Researcher: A tyrosine, the first of two side by side on a helix, stands out at this site on a BON domain protein from Thalassoglobus. The binder is a 64-residue minibinder.

The target sequence is: MAVLNLLNSPDKVRQPTKLNSAGQQICKSANAILNRQYVLGIQRLECLWENGKLTITGRVPLYYHKQLAQQLIMDANIGGIKLLVNEIEVC

The starting binder is: MSEEVKKRLEEAKQTIKEMKEPGAPEEEAEKLVMRSLYFIPFESDEDKDQVKAELYSEIEKYNN

A model of the two together, with the target as the first chain:
């Protein structure tokens, strides 16, 4: 059944950014900004893109990290973001 | 004010406390929390002014 695993996940390889590679580049840029921080709480955060909305996700130990991650993305002035949503969980 | 705005206000106050403890500069704490308000969906200018006033009050306590 070698063909099954090639075709059985019609939604799994869906790259919303392939219809619009700008979204993939936006996410990549945002993730790079967060991942290069020396602050471990921020390095592990991940951004998701949907139709102009960039969502910051993940878990951090401090509210400072949550606010700093948002500011870093805002300060980067990444073009194409219509809405920035901070869904980071502080735990 | 809405529950979402109350949550954001509390998160900003916690941010100030977390920065004060290790001795981060007051102006860095003020800048970070005031800029965080830009995307908050305030229902009214009164709510926005109240949130700003509460955060400035916390900032005034920063060096106490």
């Amino acid at each position: 059944m070698a063909v099954l695993n090639l075709l059985n996940s019609p939604d799994k390889v869906r790259q919303p950014t392939k219809l619009n590679s700008a979204g993939q580049q936006i996410c990549k840029s945002a993730n790079a900004i967060l991942n290069r921080q020396y602050v471990l709480g921020i390095q592990r955060l991940e951004c998701l893109w949907e139709n102009g909305k960039l969502t910051i996700t993940g878990r951090v130990p401090l509210y400072y990290h949550k606010q700093l991650a948002q500011q870093l993305i805002m300060d980067a002035n990444i073009g194409g973001i219509k809405l920035l949503v901070n869904e980071i969980e502080v735990c | 004010m809405s529950e979402e705005v109350k949550k954001r206000l509390e998160e900003a106050k916690q941010t100030i406390k977390e920065m004060k403890e290790p001795g981060a500069p007051e102006e860095e704490a003020e800048k970070l929390v005031m800029r965080s308000l830009y995307f908050i969906p305030f229902e009214s200018d009164e709510d926005k002014d109240q949130v700003k006033a509460e955060l400035y009050s916390e900032i005034e306590k920063y060096n106490n």

How do they meet?

Modeller: That tyrosine is the target's Y63. The binder's first helix lies against it and nearby Y64, K66 and Q67, while its second helix and the following loop reach target Q71, M74, D75 and L84. Structures and outcomes here are all computed, with no assay behind any verdict.

Researcher: The starting binder is our first parent sequence. Would editing it with Q14->Y and E18->L tighten or loosen its grip?

Modeller: Loosen it greatly, the prediction says. In the parent's first helix, Q14 rests on target Y63, while E18 lies against target L62 and Y63 and hydrogen-bonds to the backbone of Y63 and Y64. A leucine side chain cannot make those bonds, which may contribute. The variant has no reliable placement on the target, though, and either edit could be responsible.

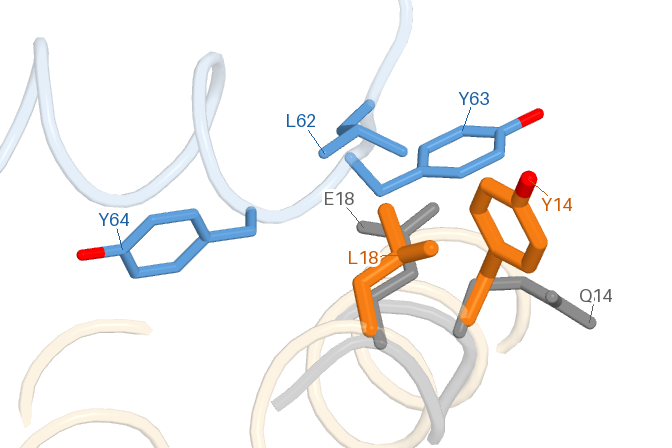
Q14->Y and E18->L overlaid on the parent's pose, with old side chains gray, new ones orange, and target L62, Y63 and Y64 blue. Throughout, dashed lines are the polar contacts of just the one model drawn; only those that persist from model to model count as bonds in the text.

Researcher: What's the binding verdict on F39->N?

Modeller: Unfavorable: much weaker predicted binding. F39, in the loop after the binder's second helix, nestles against target M74 and L84. Asparagine is smaller and polar, and with it no convincing complex emerges. This parent seems to depend on that hydrophobic contact.

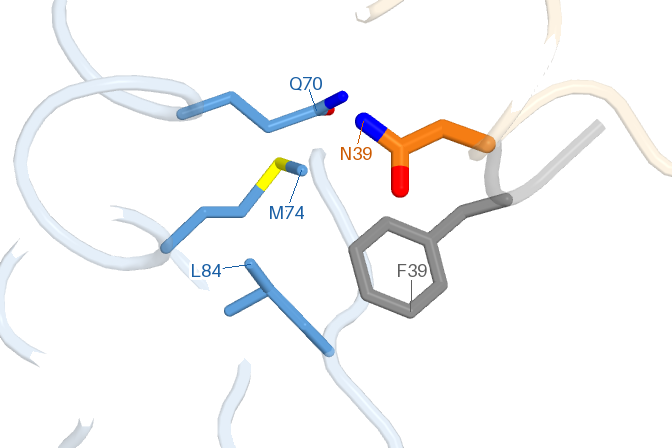
F39->N overlaid on the parent's pose, near target Q70, M74 and L84.

Researcher: Is the variant with T15->E and K31->E an improvement or a regression?

Modeller: A large predicted regression, with no dependable pose. The binder's T15 sits against target Y64 and Q67, where a longer, charged glutamate may not fit. Its K31, on the second helix, has no consistent partner, but reversing that charge could matter too.

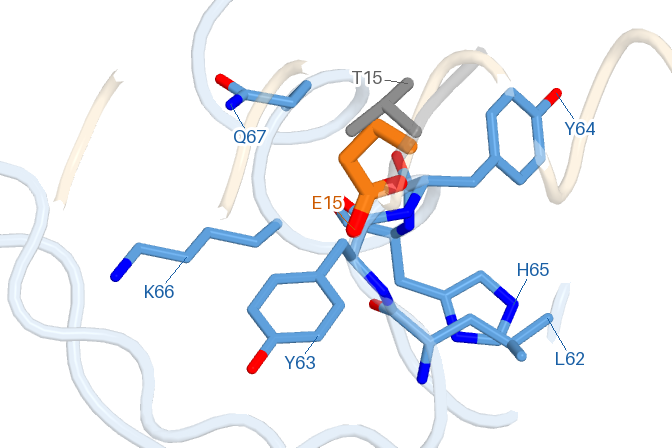
T15->E overlaid on the parent's pose, beside target L62 through Q67.

Researcher: How does E11->R with K31->F stack up against the parent sequence?

Modeller: Far behind it in predicted binding. The binder's E11, on the first helix, touches target Y63 and forms a salt bridge with target K66. Arginine would put two positive charges together. That is a plausible cause, but the variant's position is uncertain and the phenylalanine's share is unknown.

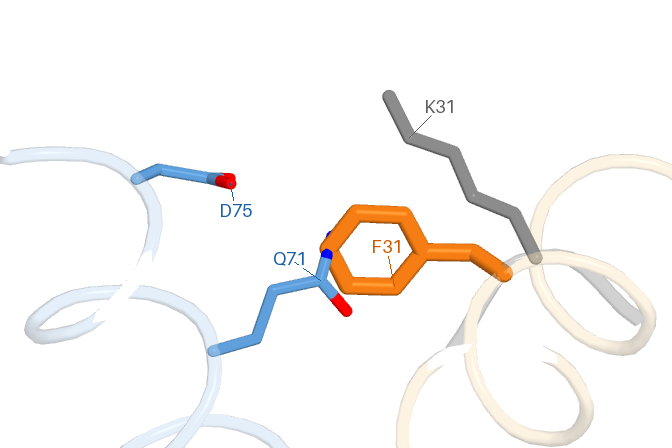
K31->F overlaid on the parent's pose, near target Q71 and D75.

Researcher: Could you estimate whether E11->N with L32->M strengthens, weakens or preserves binding?

Modeller: Weakens it sharply, by this estimate. Neutral asparagine cannot keep the salt bridge to target K66. On the binder's second helix, L32 fits against target Y64, Q67 and Q71, and a more flexible methionine might fill that space less well. With no trustworthy pose, both explanations are inferences.

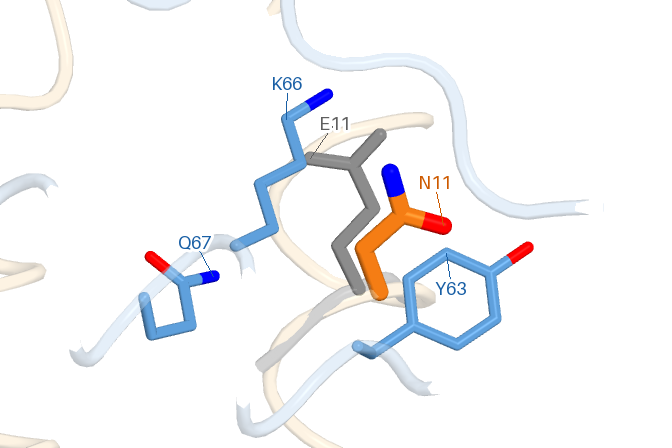
E11->N overlaid on the parent's pose, near target Y63, K66 and Q67.

Researcher: Would Q14->M tighten or loosen the grip?

Modeller: Tighten it, as modelled. Both side chains lie against target Y63, so the partner stays the same. Methionine offers similar reach without the polar amide, which probably suits an aromatic ring better. Q14->M joins the parent sequence.

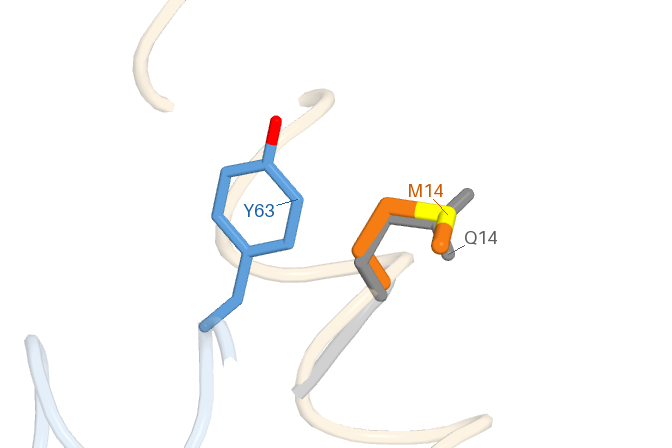
Q14->M beside target Y63.

Researcher: With M14 in the binder, what's the verdict on F39->N?

Modeller: Unfavorable: binding is again expected to be much weaker. Here the binder's F39 contacts target Q70 as well as M74 and L84, and the variant cannot be placed with confidence. The methionine apparently does not make up for losing the ring.

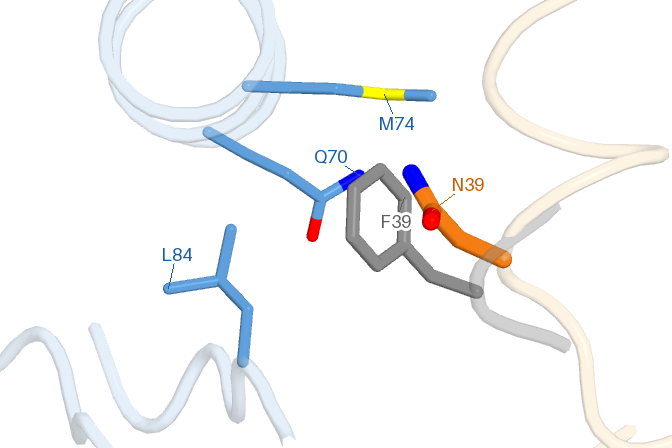
F39->N overlaid on the parent's pose, beside target Q70, M74 and L84.

Researcher: In terms of binding, is Y38->K an improvement or a regression?

Modeller: A regression, by prediction. Y38, on the binder's second helix, leans on target M74, whereas lysine finds no lasting contact. A broad ring is likely a better neighbor for methionine than a flexible, charged chain.

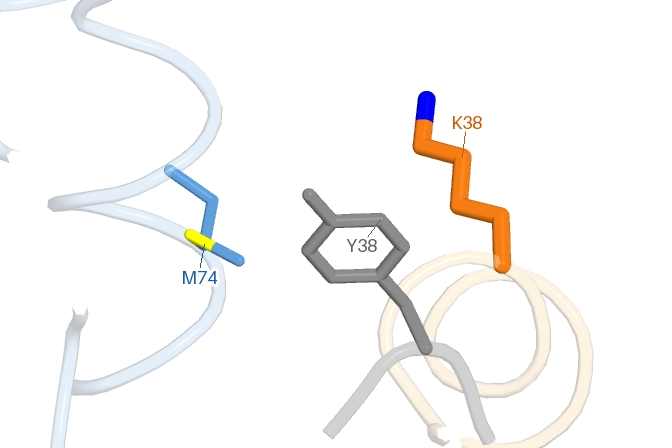
Y38->K beside target M74.

Researcher: How does A12->L with F39->N stack up against the parent sequence?

Modeller: Ahead of it in predicted binding, and both edits are carried forward. On the binder's first helix, A12 only grazes target Q67, while leucine settles against it, and binder T15 gains a hydrogen bond to the same glutamine. In the loop, N39 trades the ring's packing for hydrogen bonds to target Q70 and the backbone of target L84. Binder K7 also no longer sits near the like charge of target K66.

F39->N alone fares badly on this same parent, so A12->L makes the difference, perhaps by seating the binder so that asparagine can reach its partners. Whether asparagine beats phenylalanine once the leucine is present remains unknown.

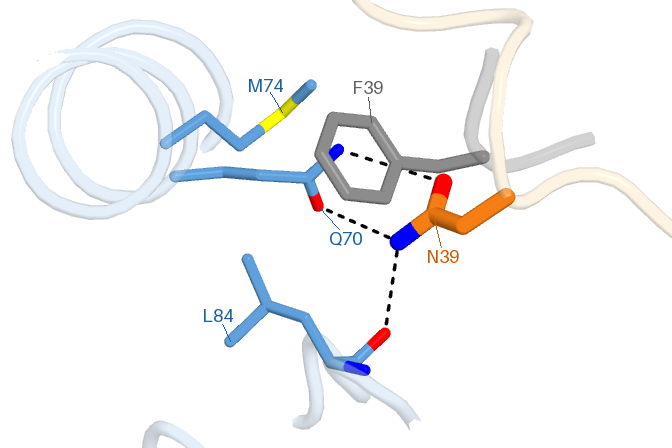
F39->N with target Q70, M74 and L84.

Researcher: What's your best estimate for R35->K with I59->L: is binding strengthened, weakened or preserved?

Modeller: Preserved, by this estimate, and the parent sequence stays. R35, on the binder's second helix, touches target Q71 and forms a salt bridge with target D75. Lysine keeps only the first contact, while binder N39 gains packing against target Q70. Position 59, on the binder's third helix, makes no regular contact either way. The salt bridge appears dispensable in this setting.

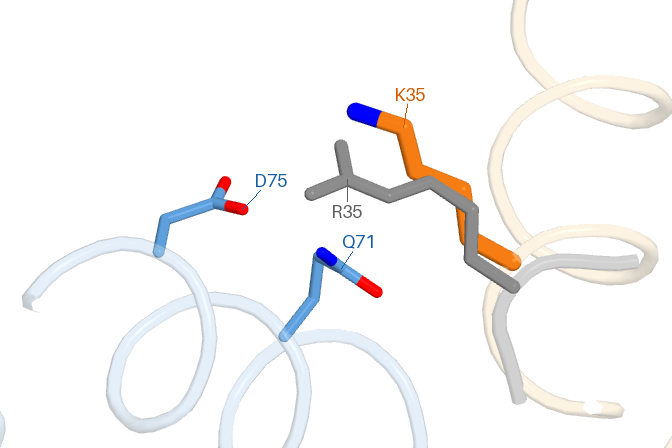
R35->K with target Q71 and D75.

Researcher: Would E11->V with S36->I tighten or loosen the grip?

Modeller: Loosen it greatly, as computed. Valine touches target Y63 and Q67 but gives up the salt bridge to K66. On the binder's second helix, isoleucine presses on target Q67, which serine only brushes. Binder L12 and T15 lose their hold on that glutamine, while binder P25, E28 and A29 meet target Y64. This suggests a shifted binder whose new contacts do not repay the lost ones.

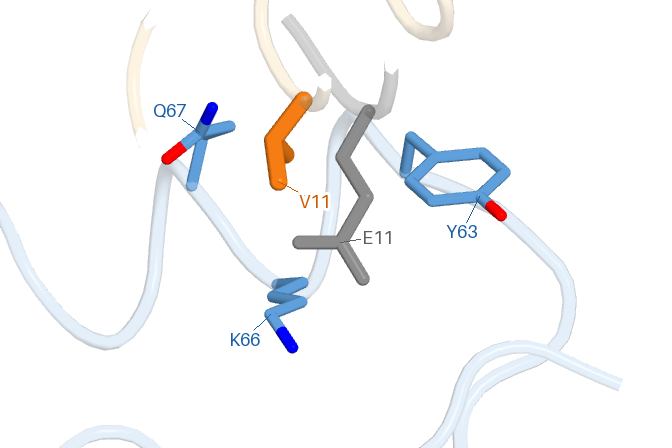
E11->V with target Y63, K66 and Q67.

Researcher: What's the binding verdict on M19->F?

Modeller: Unfavorable: far weaker modelled binding. M19, on the binder's first helix, rests on target Y64, but phenylalanine keeps no stable contact. The hydrogen bond from binder T15 to target Q67 goes, as does the contact of binder Y38 with target M74. Binder N39 switches from target Q70 to Q71 and M74, and binder L32 picks up target L68. A rigid ring probably cannot fit where methionine bends into place, so the interface rearranges.

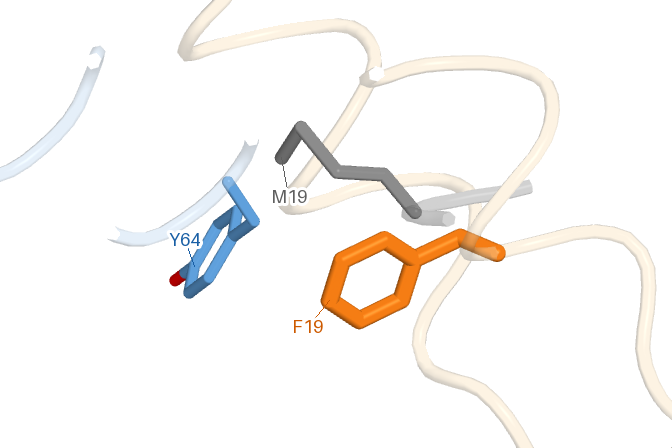
M19->F beside target Y64.

Researcher: Is E18->Q with S36->Y an improvement or a regression?

Modeller: A large regression in the prediction, leaving no credible pose. Glutamine keeps the size of the binder's E18 but lacks its charge, which may weaken the hydrogen bonds to the backbone of target Y63 and Y64. Tyrosine could also crowd target Q67 and Q70, which the small serine scarcely reaches. The two effects cannot be separated.

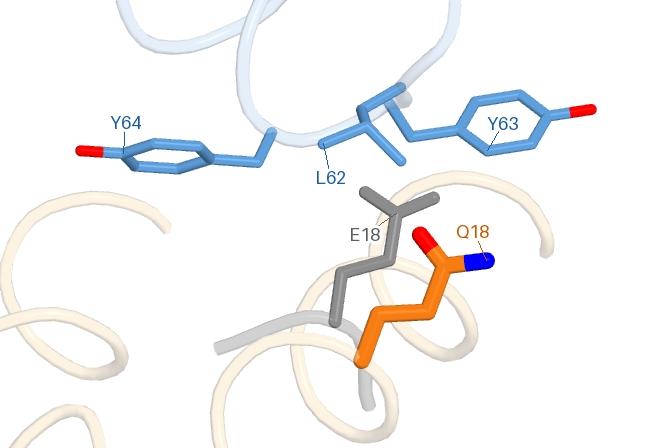
E18->Q overlaid on the parent's pose, near target L62, Y63 and Y64.

Researcher: How does L12->W with N39->A stack up?

Modeller: Far behind the parent sequence in expected binding. Tryptophan keeps the contact with target Q67 and adds a hydrogen bond, but binder T15 loses its own bond there. Alanine gives up the bonds to target Q70 and L84 and only skims target M74, which binder Y38 also leaves. New contacts from binder A29 to target Y64 and binder L32 to target L68 do not seem to compensate. Added bulk, lost hydrogen bonds or both could be the cause.

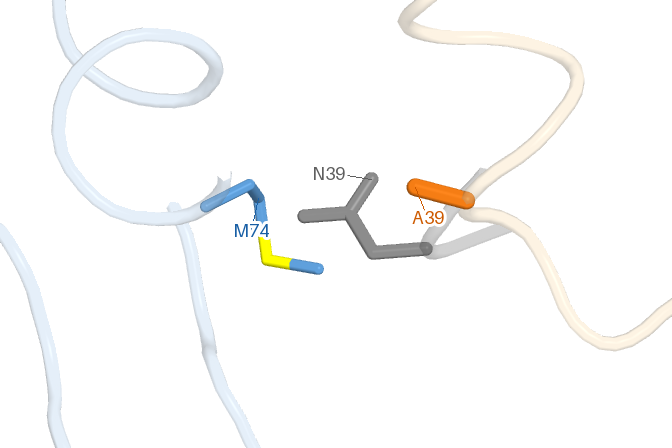
N39->A near target M74, with the parent overlaid on the variant's pose.

Researcher: Would you estimate that E11->D with N39->Y strengthens, weakens or preserves binding?

Modeller: Weakens it, by this estimate. The shorter aspartate keeps the salt bridge to target K66 but loses the packing against Y63 and K66. Tyrosine abandons the asparagine's partners, lying against target Q71 and M74 and hydrogen-bonding to D75. Target Y64 exchanges binder T15 and M19 for P25 and A29, and T15 meets target Y63 while losing its bond to Q67. Keeping the charge evidently does not hold the arrangement together, though either edit could drive the shift.

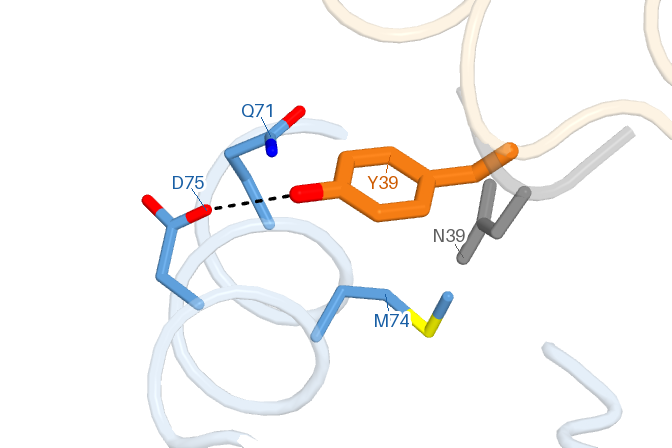
N39->Y near target Q71, M74 and D75, with the parent overlaid on the variant's pose.

Researcher: Would M14->A tighten or loosen the grip?

Modeller: Loosen it greatly, according to the prediction. Methionine lies against target Y63, and alanine appears too short to reach it. Across the interface, binder N39 also loses its hydrogen bond to the backbone of target L84, suggesting that the methionine helps position the whole binder.

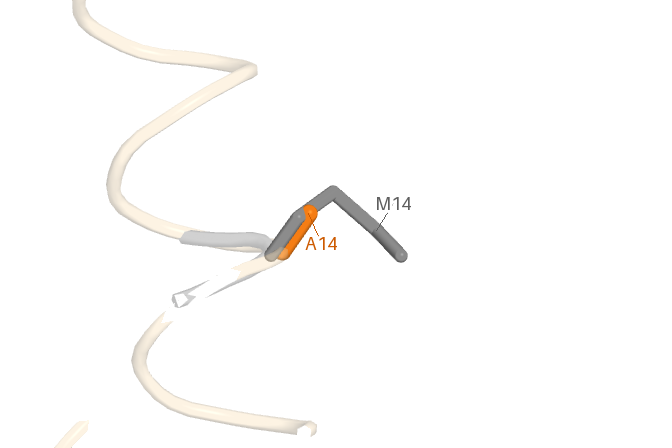
M14->A, with the parent overlaid on the variant's pose.

Researcher: Which design comes out best overall?

Modeller: The one carrying A12->L, Q14->M and F39->N. It is predicted to bind better than the starting binder, and its interface is modelled with confidence.

Its sequence is: MSEEVKKRLEELKMTIKEMKEPGAPEEEAEKLVMRSLYNIPFESDEDKDQVKAELYSEIEKYNN

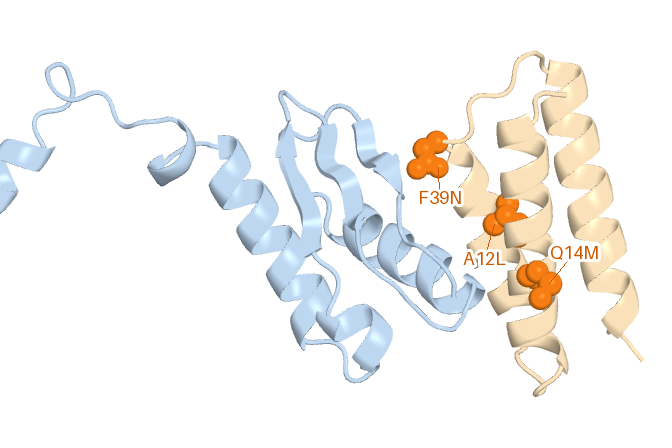
The whole final complex, with the target pale blue, the binder pale orange and the side chains that differ from the start as orange spheres.

Researcher: What does this target want from a binder?

Modeller: The predictions favor a first helix that meets the target's tyrosines with long, flexible, nonpolar side chains: binder M14 on target Y63 and binder M19 on target Y64. They also favor leucine at binder position 12 against target Q67, at least alongside N39. On the second helix, they prefer the binder's Y38 to lysine beside target M74. Binder position 39 depends on context: phenylalanine does better with A12, while a hydrogen-bonding asparagine works with L12.

With less certainty, because these edits come in pairs, they favor keeping binder E11 for target K66, binder E18 for the backbone of the tyrosines, and binder T15 and L32 against target Y64 and Q67. The salt bridge to target D75 looks optional.

They argue against trimming binder position 14 to alanine or putting phenylalanine at 19 and, more tentatively, against removing the negative charges at 11 and 18 or adding bulk at 36.